# Reading a minibinder interface through its mutations

Our target is a DUF669 domain-containing protein from Coriobacteriales.

Target sequence: MRKVNWASVTASTDEGFEKLPAGPYVAVITDATDHEDKQYVEIVYDIAEGEHKGYYSDDWGKSHPYAHHIFMSYKDTALGMLKGRLEAIQSSNPGFDAFAAWDAGRLDMFRGRLVGINLQEEEYERNDGDTGIRLNVVQVVDAQKVRDGLVKTRERKTLDAKKAHVPTTQAEKAAFNDVDIPF

Starting minibinder: MTEENRTRLNAVAEQSNGLKLLARALGETALAASFKRLGDEVQNAIEADAPVGDEQAAQYEAELKRLIDAHQ

Backbone model:
């Protein structure tokens, strides 16, 4: 049996990964890839500021780029949303012309750029009937709005809230399917 | 499942979730529900460490592609 100076040893806990809390963050774009066959640009990001800065920079985050991405569609019906997201990136980075970079196909110029995001938890049903949690990007905004505390954490989107009303007609079932708030 | 197939399934689950959110924002609620269904099914397979082989992984990838093509 070895004698140990316990005062000099920091205890480890059995707790696993610290989850990234829901809420607003200043993010940094780490990659931007055009998926022309799907008509969207995939933005990969990491947390750029605050307590959770670099949350996705470990081996897990590097091997799971899909866990921290944003899709920017350029289908005709999505152009208004695309414009808003490009404006948010541009305003977050003084001197950066996000529209010129987009128009030139220079997605590499998006790397290192900041943008504000808002993460919301959403419940899903596991096969065992238990509840899983997914973290969704539900806003893309000017980074300064996040720093100024102007972006509010959204409540978790729960399965119970979705089940509060059970539709009984075809019209109600269609309307119920529209209860989710658009991004 | 193999580590390679876990990586393939993770990609399908995360792309399905991203496309779900995009479809919701565009008001494509039926398509968003289809992406959610696929993403949730694949996520459950990942969490259960289900014995997903190469053919099953390819079928998940093909279903994702089918839904993307329907979105066009």
């Amino acid at each position: 049996m070895r004698k140990v100076n316990w005062a000099s040893v920091t205890a480890s806990t059995d707790e696993g990964f610290e989850k990234l809390p829901a809420g607003p963050y200043v993010a940094v774009i780490t990659d931007a890839t055009d998926h022309e066959d799907k008509q969207y640009v995939e933005i990969v990001y990491d947390i750029a500021e605050g307590e959770h800065k670099g949350y996705y920079s470990d081996d897990w985050g590097k091997s799971h780029p899909y866990a921290h991405h944003i899709f920017m569609s350029y289908k005709d019906t999505a152009l208004g949303m695309l414009k808003g997201r490009l404006e948010a990136i541009q305003s977050s980075n003084p001197g950066f012309d996000a529209f010129a970079a987009w128009d030139a196909g220079r997605l590499d110029m998006f790397r290192g750029r900041l943008v504000g995001i808002n993460l919301q938890e959403e419940e899903y049903e596991r096969n065992d009937g238990d509840t899983g949690i997914r973290l969704n990007v539900v806003q893309v905004v000017d980074a300064q709005k996040v720093r100024d505390g102007l972006v509010k954490t959204r409540e978790r989107k729960t399965l119970d809230a979705k089940k509060a009303h059970v539709p009984t007609t075809q019209a109600e079932k269609a309307a119920f399917n529209d209860v989710d708030i658009p991004f | 499942m193999t580590e390679e197939n876990r990586t393939r399934l993770n990609a399908v689950a995360e792309q399905s979730n991203g496309l779900k959110l995009l479809a919701r924002a565009l008001g494509e609620t039926a398509l968003a529900a289809s992406f959610k269904r696929l993403g949730d099914e694949v996520q459950n397979a990942i969490e259960a460490d289900a014995p997903v082989g190469d053919e099953q992984a390819a079928q998940y990838e093909a279903e994702l592609k089918r839904l993307i093509d329907a979105h066009q």

Every structure and binding effect we discuss is a computer prediction, not a measurement.

## 1. L26I and I68V

We begin with two conservative mutations. The binder's Leu26, in helix 1, rests against target Ala78, and its Ile68, in helix 3, leans on target Lys38.

Predicted binding is far weaker, so the starting design remains our baseline, the best design so far. The variant cannot be placed reliably on the target, which leaves us no new contacts to read and no way to say which mutation is responsible.

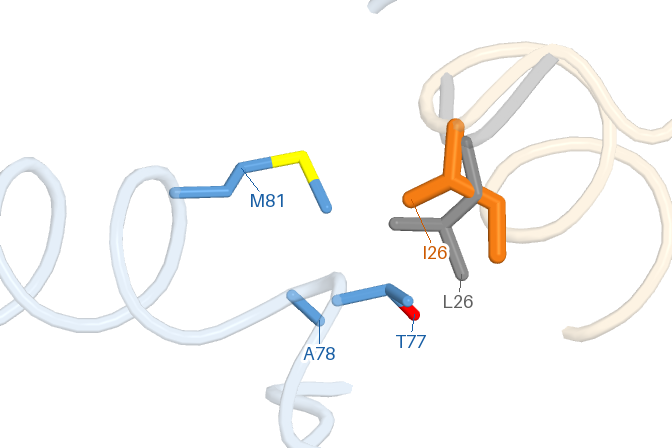
L26I is overlaid on the baseline pose near target Thr77, Ala78 and Met81, with the old side chain in gray, the new one in orange and target residues in blue. In every panel, a dashed line is a polar contact in that particular model; the discussion ignores those that don't recur across predictions.

## 2. K20Q

Lys20, in binder helix 1, has mixed company: it forms a salt bridge with target Glu122 but sits near the positive charge of target Arg134. Glutamine removes both the attraction and the repulsion.

This is predicted to diminish binding sharply, and no convincing complex emerges. The salt bridge is probably worth more than the repulsion costs, and lysine stays.

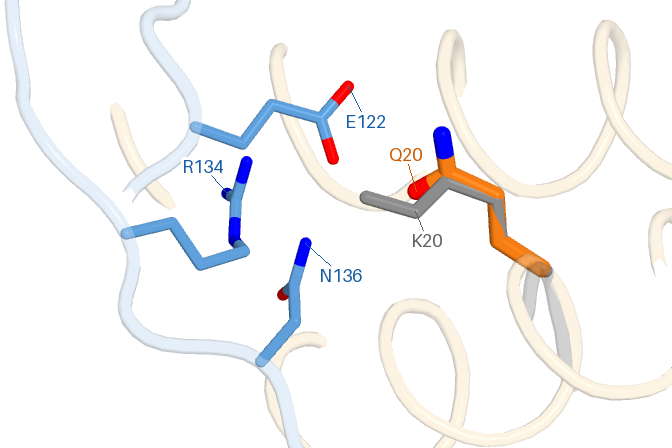
K20Q is overlaid on the baseline pose beside target Glu122, Arg134 and Asn136.

## 3. L21Y

One residue along, the binder's Leu21 lies against target Asn136. Tyrosine offers a larger, aromatic side chain with a hydroxyl group.

Predicted binding is much weaker, and we keep the baseline. The variant's position is uncertain, so we can only suspect that the rigid ring fits poorly in the space leucine occupies.

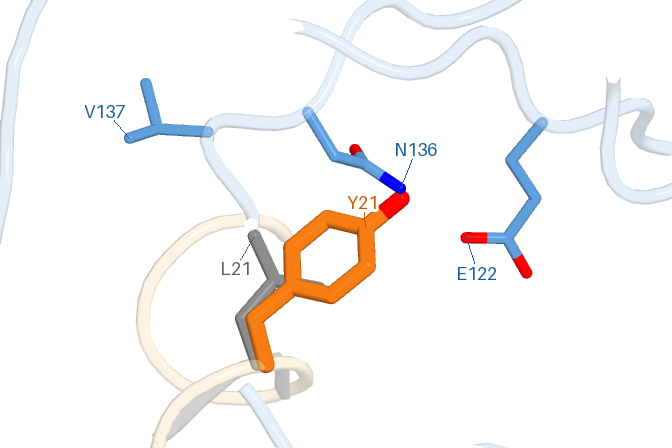
L21Y appears on the baseline pose with target Glu122, Asn136 and Val137.

## 4. N44T

Now we cross to binder helix 2. Asn44 hydrogen bonds to the target backbone at Glu125 and Asn127, bonds to Asn127 itself, and nestles against that residue and target Arg126. Threonine is also polar, but shorter and branched.

The mutation is predicted to diminish binding severely, and we set it aside. There is no dependable pose to inspect, but threonine plausibly cannot reproduce the hydrogen bonds of the asparagine amide.

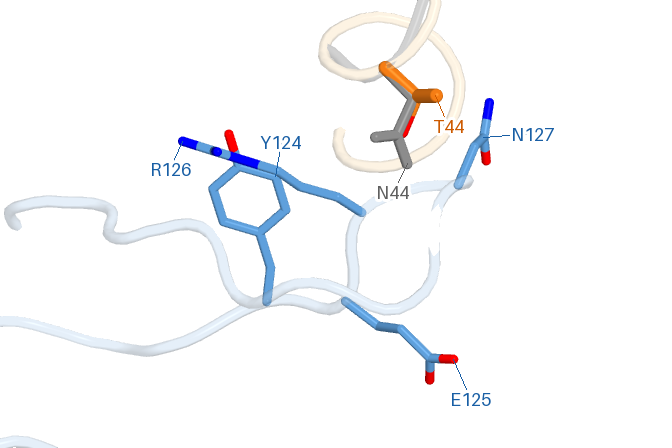
N44T is superimposed on the baseline pose next to target Tyr124, Glu125, Arg126 and Asn127.

## 5. E47D and A48D

A turn further along helix 2, the binder's Glu47 hydrogen bonds to target Tyr124 and forms a salt bridge with target Arg126. Its neighbor Ala48 has no lasting contact. Both become aspartate.

Predicted binding is far stronger, and this variant becomes the baseline. Asp47 keeps glutamate's interactions and also presses against target Arg126, while Asp48 adds its own salt bridge to that arginine and a hydrogen bond to target Asn127. The binder shifts, too: its Glu14 gains a hydrogen bond to the backbone of target Ala67, its Asn44 bonds to target Arg126, and its Asp69 pairs with target Lys38.

Gathering carboxylates around an arginine is a likely source of the gain, although we cannot divide the credit between the mutations.

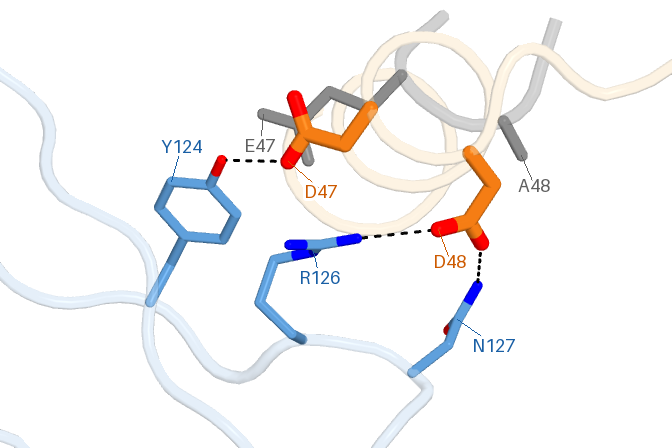
E47D and A48D are shown with target Tyr124, Arg126 and Asn127.

## 6. N44D

In this baseline, binder Asn44 hydrogen bonds to target Arg126 and to the backbone of target Glu125 and Asn127. Aspartate keeps nearly the same shape and brings another negative charge toward the arginine.

Predicted binding is far weaker, with no trustworthy placement of the binder, so Asn44 stays. An amide can donate hydrogen bonds and a carboxylate cannot, which may matter more here than added charge.

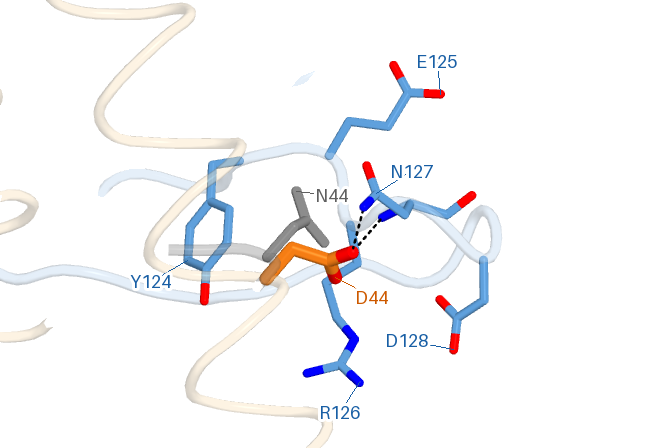
N44D is shown beside the target stretch from Tyr124 to Asp128.

## 7. A11Y

Back in helix 1, the binder's small Ala11 touches target Tyr66. This mutation puts a second aromatic ring at that contact.

It is predicted to diminish binding greatly, and the baseline holds. No clear binding arrangement is found. One reasonable guess is that alanine lets the helix approach closely, whereas tyrosine crowds it away.

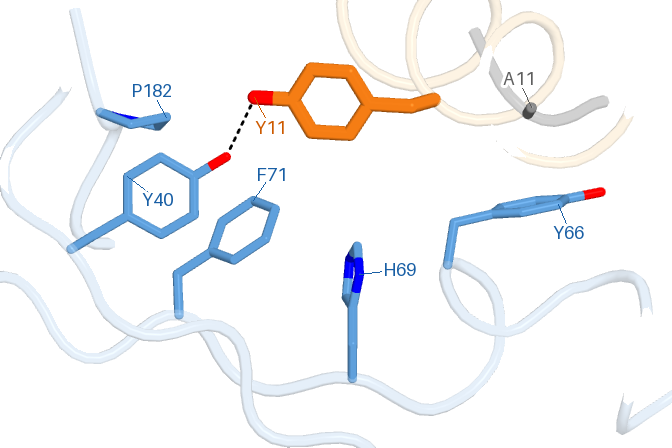
A11Y is shown among target Tyr40, Tyr66, His69 and Phe71.

## 8. D40W and D69W

Here two binder aspartates become tryptophans. Asp40, in helix 2, forms a salt bridge with target Arg134, and Asp69, in helix 3, does the same with target Lys38.

Predicted binding is much weaker, and neither mutation goes forward. The complex is too uncertain to interpret. Lost charge pairing and added bulk are both plausible causes, at either position.

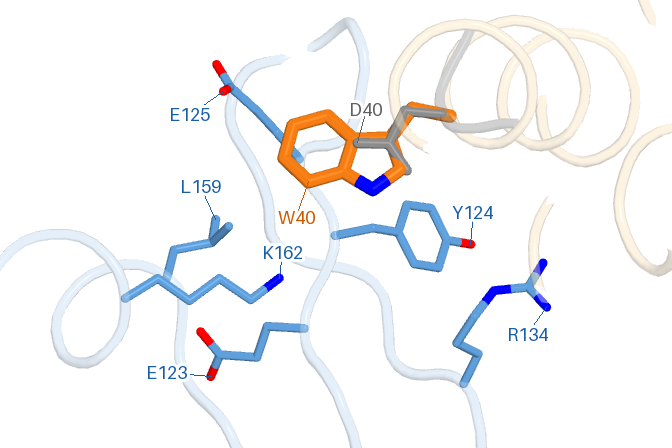
D40W is shown with target Tyr124, Arg134, Leu159 and Lys162.

## 9. H71I

Near the binder's C-terminus, the loop residue His71 hydrogen bonds to target Lys75. Isoleucine replaces its polar ring with a branched hydrocarbon.

This is predicted to boost binding greatly, giving us a new baseline. Ile71 lies against target Lys38 and makes a backbone hydrogen bond with it, while binder Ile68 loses its packing there and Asp69 its salt bridge. Elsewhere, binder Thr7 meets target Ser63, and binder Leu26 meets target Ser73 and Lys75.

Remember that lysine has a long nonpolar stem. Isoleucine may suit that surface, and the more distant contacts may contribute as well.

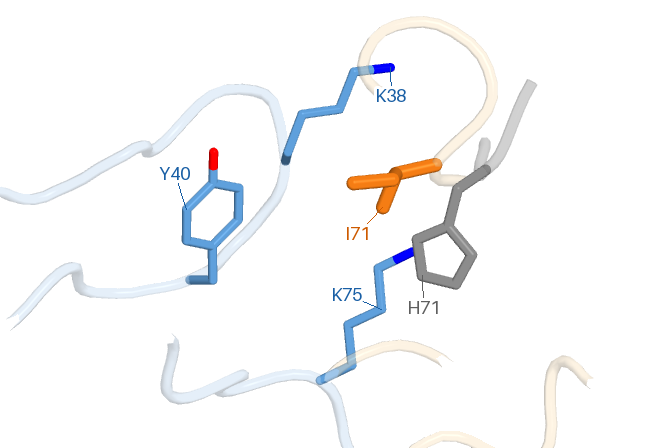
H71I is shown near target Lys38, Tyr40 and Lys75.

## 10. N44D

We revisit aspartate at binder position 44, now with Ile71 in place. Asn44 still bonds to the backbone of target Glu125 and Asn127 and rests against target Arg126 and Asn127.

Predicted binding is far weaker, and we retain asparagine. This time we can see the contacts. Asp44 forms a salt bridge with target Arg126 and hydrogen bonds to target Asn127, but the bond to the Glu125 backbone is gone. Binder helix 1 also loses packing against target Ser63 and His64.

So a new salt bridge need not mean a better interface. Together with the threonine variant, this suggests that the amide itself matters.

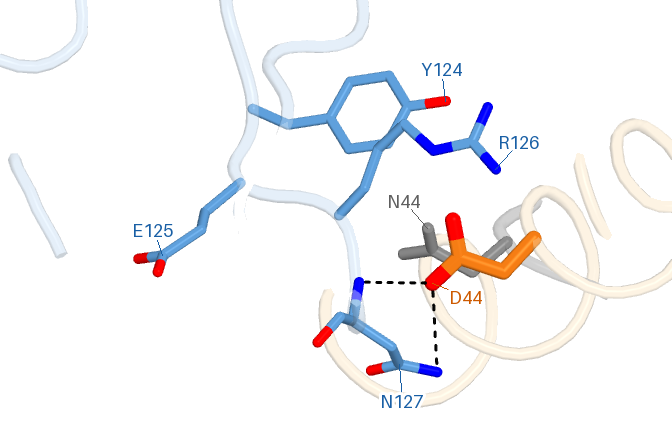
N44D is shown with target Tyr124, Glu125, Arg126 and Asn127.

## 11. A25V

Ala25, in binder helix 1, sits against target Met81. Valine enlarges the nonpolar side chain at this contact.

The mutation is predicted to diminish binding, so alanine remains. Val25 touches target Ser73 instead, and the binder moves. Its Gln15 and Leu19 gain contacts along the target's His64 to Tyr66 segment, while its Thr7, Asn10 and Ala11 lose packing in the same region. The extra bulk may nudge the helix into a less favorable position in this background.

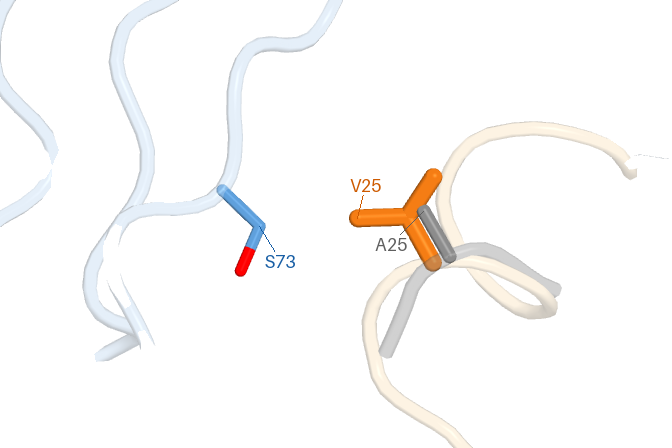
A25V is shown by target Ser73, with the baseline binder superimposed on the variant's pose.

## 12. L26D

Next door, binder Leu26 lies against target Ser73 and Lys75. Aspartate exchanges a hydrophobic side chain for a short, charged one.

Predicted binding is stronger, and we carry this variant forward as the baseline. Asp26 stays against target Lys75 and now forms a salt bridge with it, adding a hydrogen bond to target Ser73 and a backbone hydrogen bond with target Thr77. Binder Arg24 trades its salt bridge to target Glu122 for contact with target Asp180, and binder Leu19 leaves target Tyr40.

The likely lesson is that leucine had polar neighbors, which a carboxylate can engage more fully.

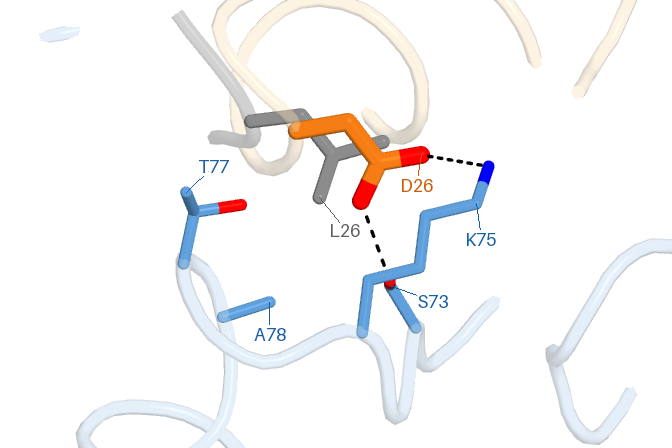
L26D is shown with target Ser73, Lys75, Thr77 and Ala78.

## 13. Q15L

Gln15, in binder helix 1, leans on target Tyr66. Leucine presents that ring with a nonpolar partner.

Predicted binding is about the same, and the baseline stands. Leu15 reaches both target Tyr66 and Phe71, and binder Ile68 gains a backbone hydrogen bond with target Lys38. However, binder Arg24 loses target Asp180, and binder Asp26 loses its bond to target Thr77. These gains and losses may simply cancel.

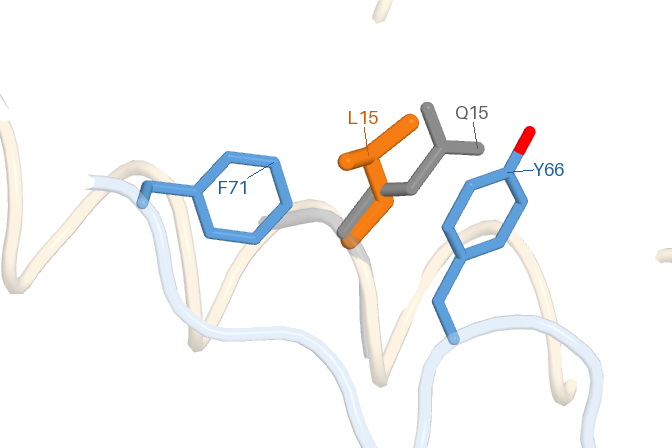
Q15L is shown beside target Tyr66 and Phe71.

## 14. R24L

The binder's Arg24, also in helix 1, touches Asp180 near the target's C-terminus. Leucine shortens the side chain and removes its charge.

This leaves predicted binding essentially unchanged, so we keep arginine. Leu24 settles against target Phe176 and Phe183 instead, apparently exchanging one contact surface for another of similar value.

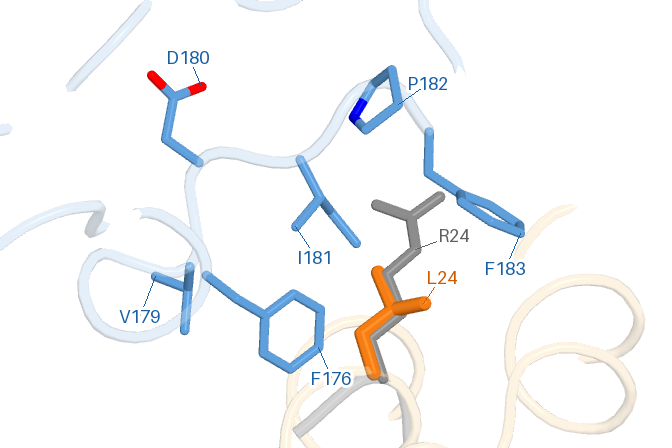
R24L is shown with target Phe176, Asp180 and Phe183 among their neighbors.

## 15. A25V

We try valine at binder position 25 again, now next to Asp26. In the baseline, Ala25 still contacts target Met81.

The mutation is predicted neither to boost nor to diminish binding appreciably, and it is not adopted. Val25 keeps target Met81 and adds target Ala78, while binder Asp26 loses its backbone bond with target Thr77. Notice that the same mutation was costly earlier. Perhaps Asp26 steadies the helix enough to accommodate it.

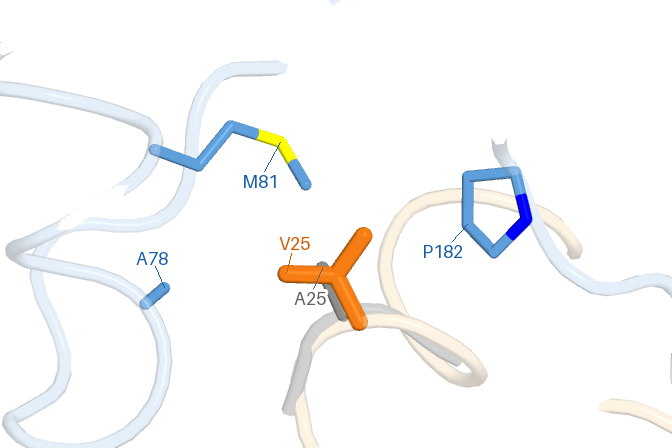
A25V is shown near target Ala78, Met81 and Pro182.

## 16. L21H and L22V

This variant changes adjacent leucines in binder helix 1. Leu21 touches target Asn136, and Leu22 fits against target Tyr40, Phe71 and Ser73.

Predicted binding holds roughly level, and the baseline stays. His21 only grazes target Asn136, while Val22 keeps the aromatic partners but loses target Ser73. Binder Leu19 regains target Tyr40, and binder Ala25 leaves target Met81 and takes over from Asp26 in bonding to target Thr77 through the backbone. Such small adjustments may compensate for the lost packing, though we cannot separate the two mutations.

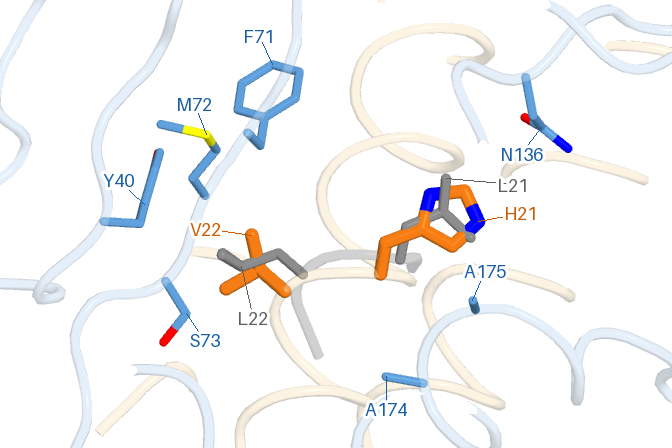
L21H and L22V are shown with target Tyr40, Phe71, Ser73 and Asn136.

## What this target wants from a binder

Our best design carries L26D, E47D, A48D and H71I. Its interface is modelled with confidence, and its predicted binding is far stronger than that of the start.

Final minibinder: MTEENRTRLNAVAEQSNGLKLLARADGETALAASFKRLGDEVQNAIDDDAPVGDEQAAQYEAELKRLIDAIQ

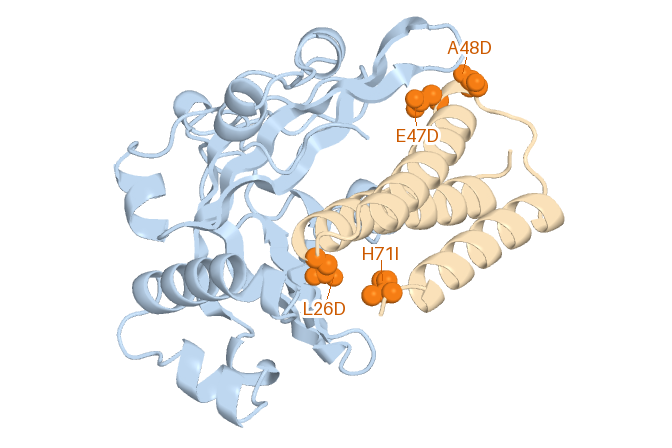
The whole final complex has the target in pale blue and the binder in pale orange, with orange spheres marking the side chains that differ from the start.

The predictions favor a polar, acidic face on binder helix 2. Asp47 and Asp48, tested only together, engage target Arg126, and Asp40 pairs with target Arg134. Between them, binder Asn44 offers an amide to the target backbone, a role that neither threonine nor aspartate appears to fill.

Along binder helix 1, they favor a small Ala11 against target Tyr66, a positive Lys20 for target Glu122, and an acidic Asp26 beside target Ser73 and Lys75. Nonpolar side chains at binder positions 19 and 22 cover target Phe71, and in the binder's tail, isoleucine at 71 is preferred to histidine and meets target Lys38.

The substitutions tried at binder positions 15 and 24, and the paired change at 21 and 22, make little predicted difference, while valine at 25 is neutral at best. What the predictions discourage is tyrosine at 11 or 21, glutamine at 20, losing the amide at 44, and the combinations L26I with I68V and D40W with D69W. Overall, they reward well-placed charges and hydrogen bonds more than added bulk.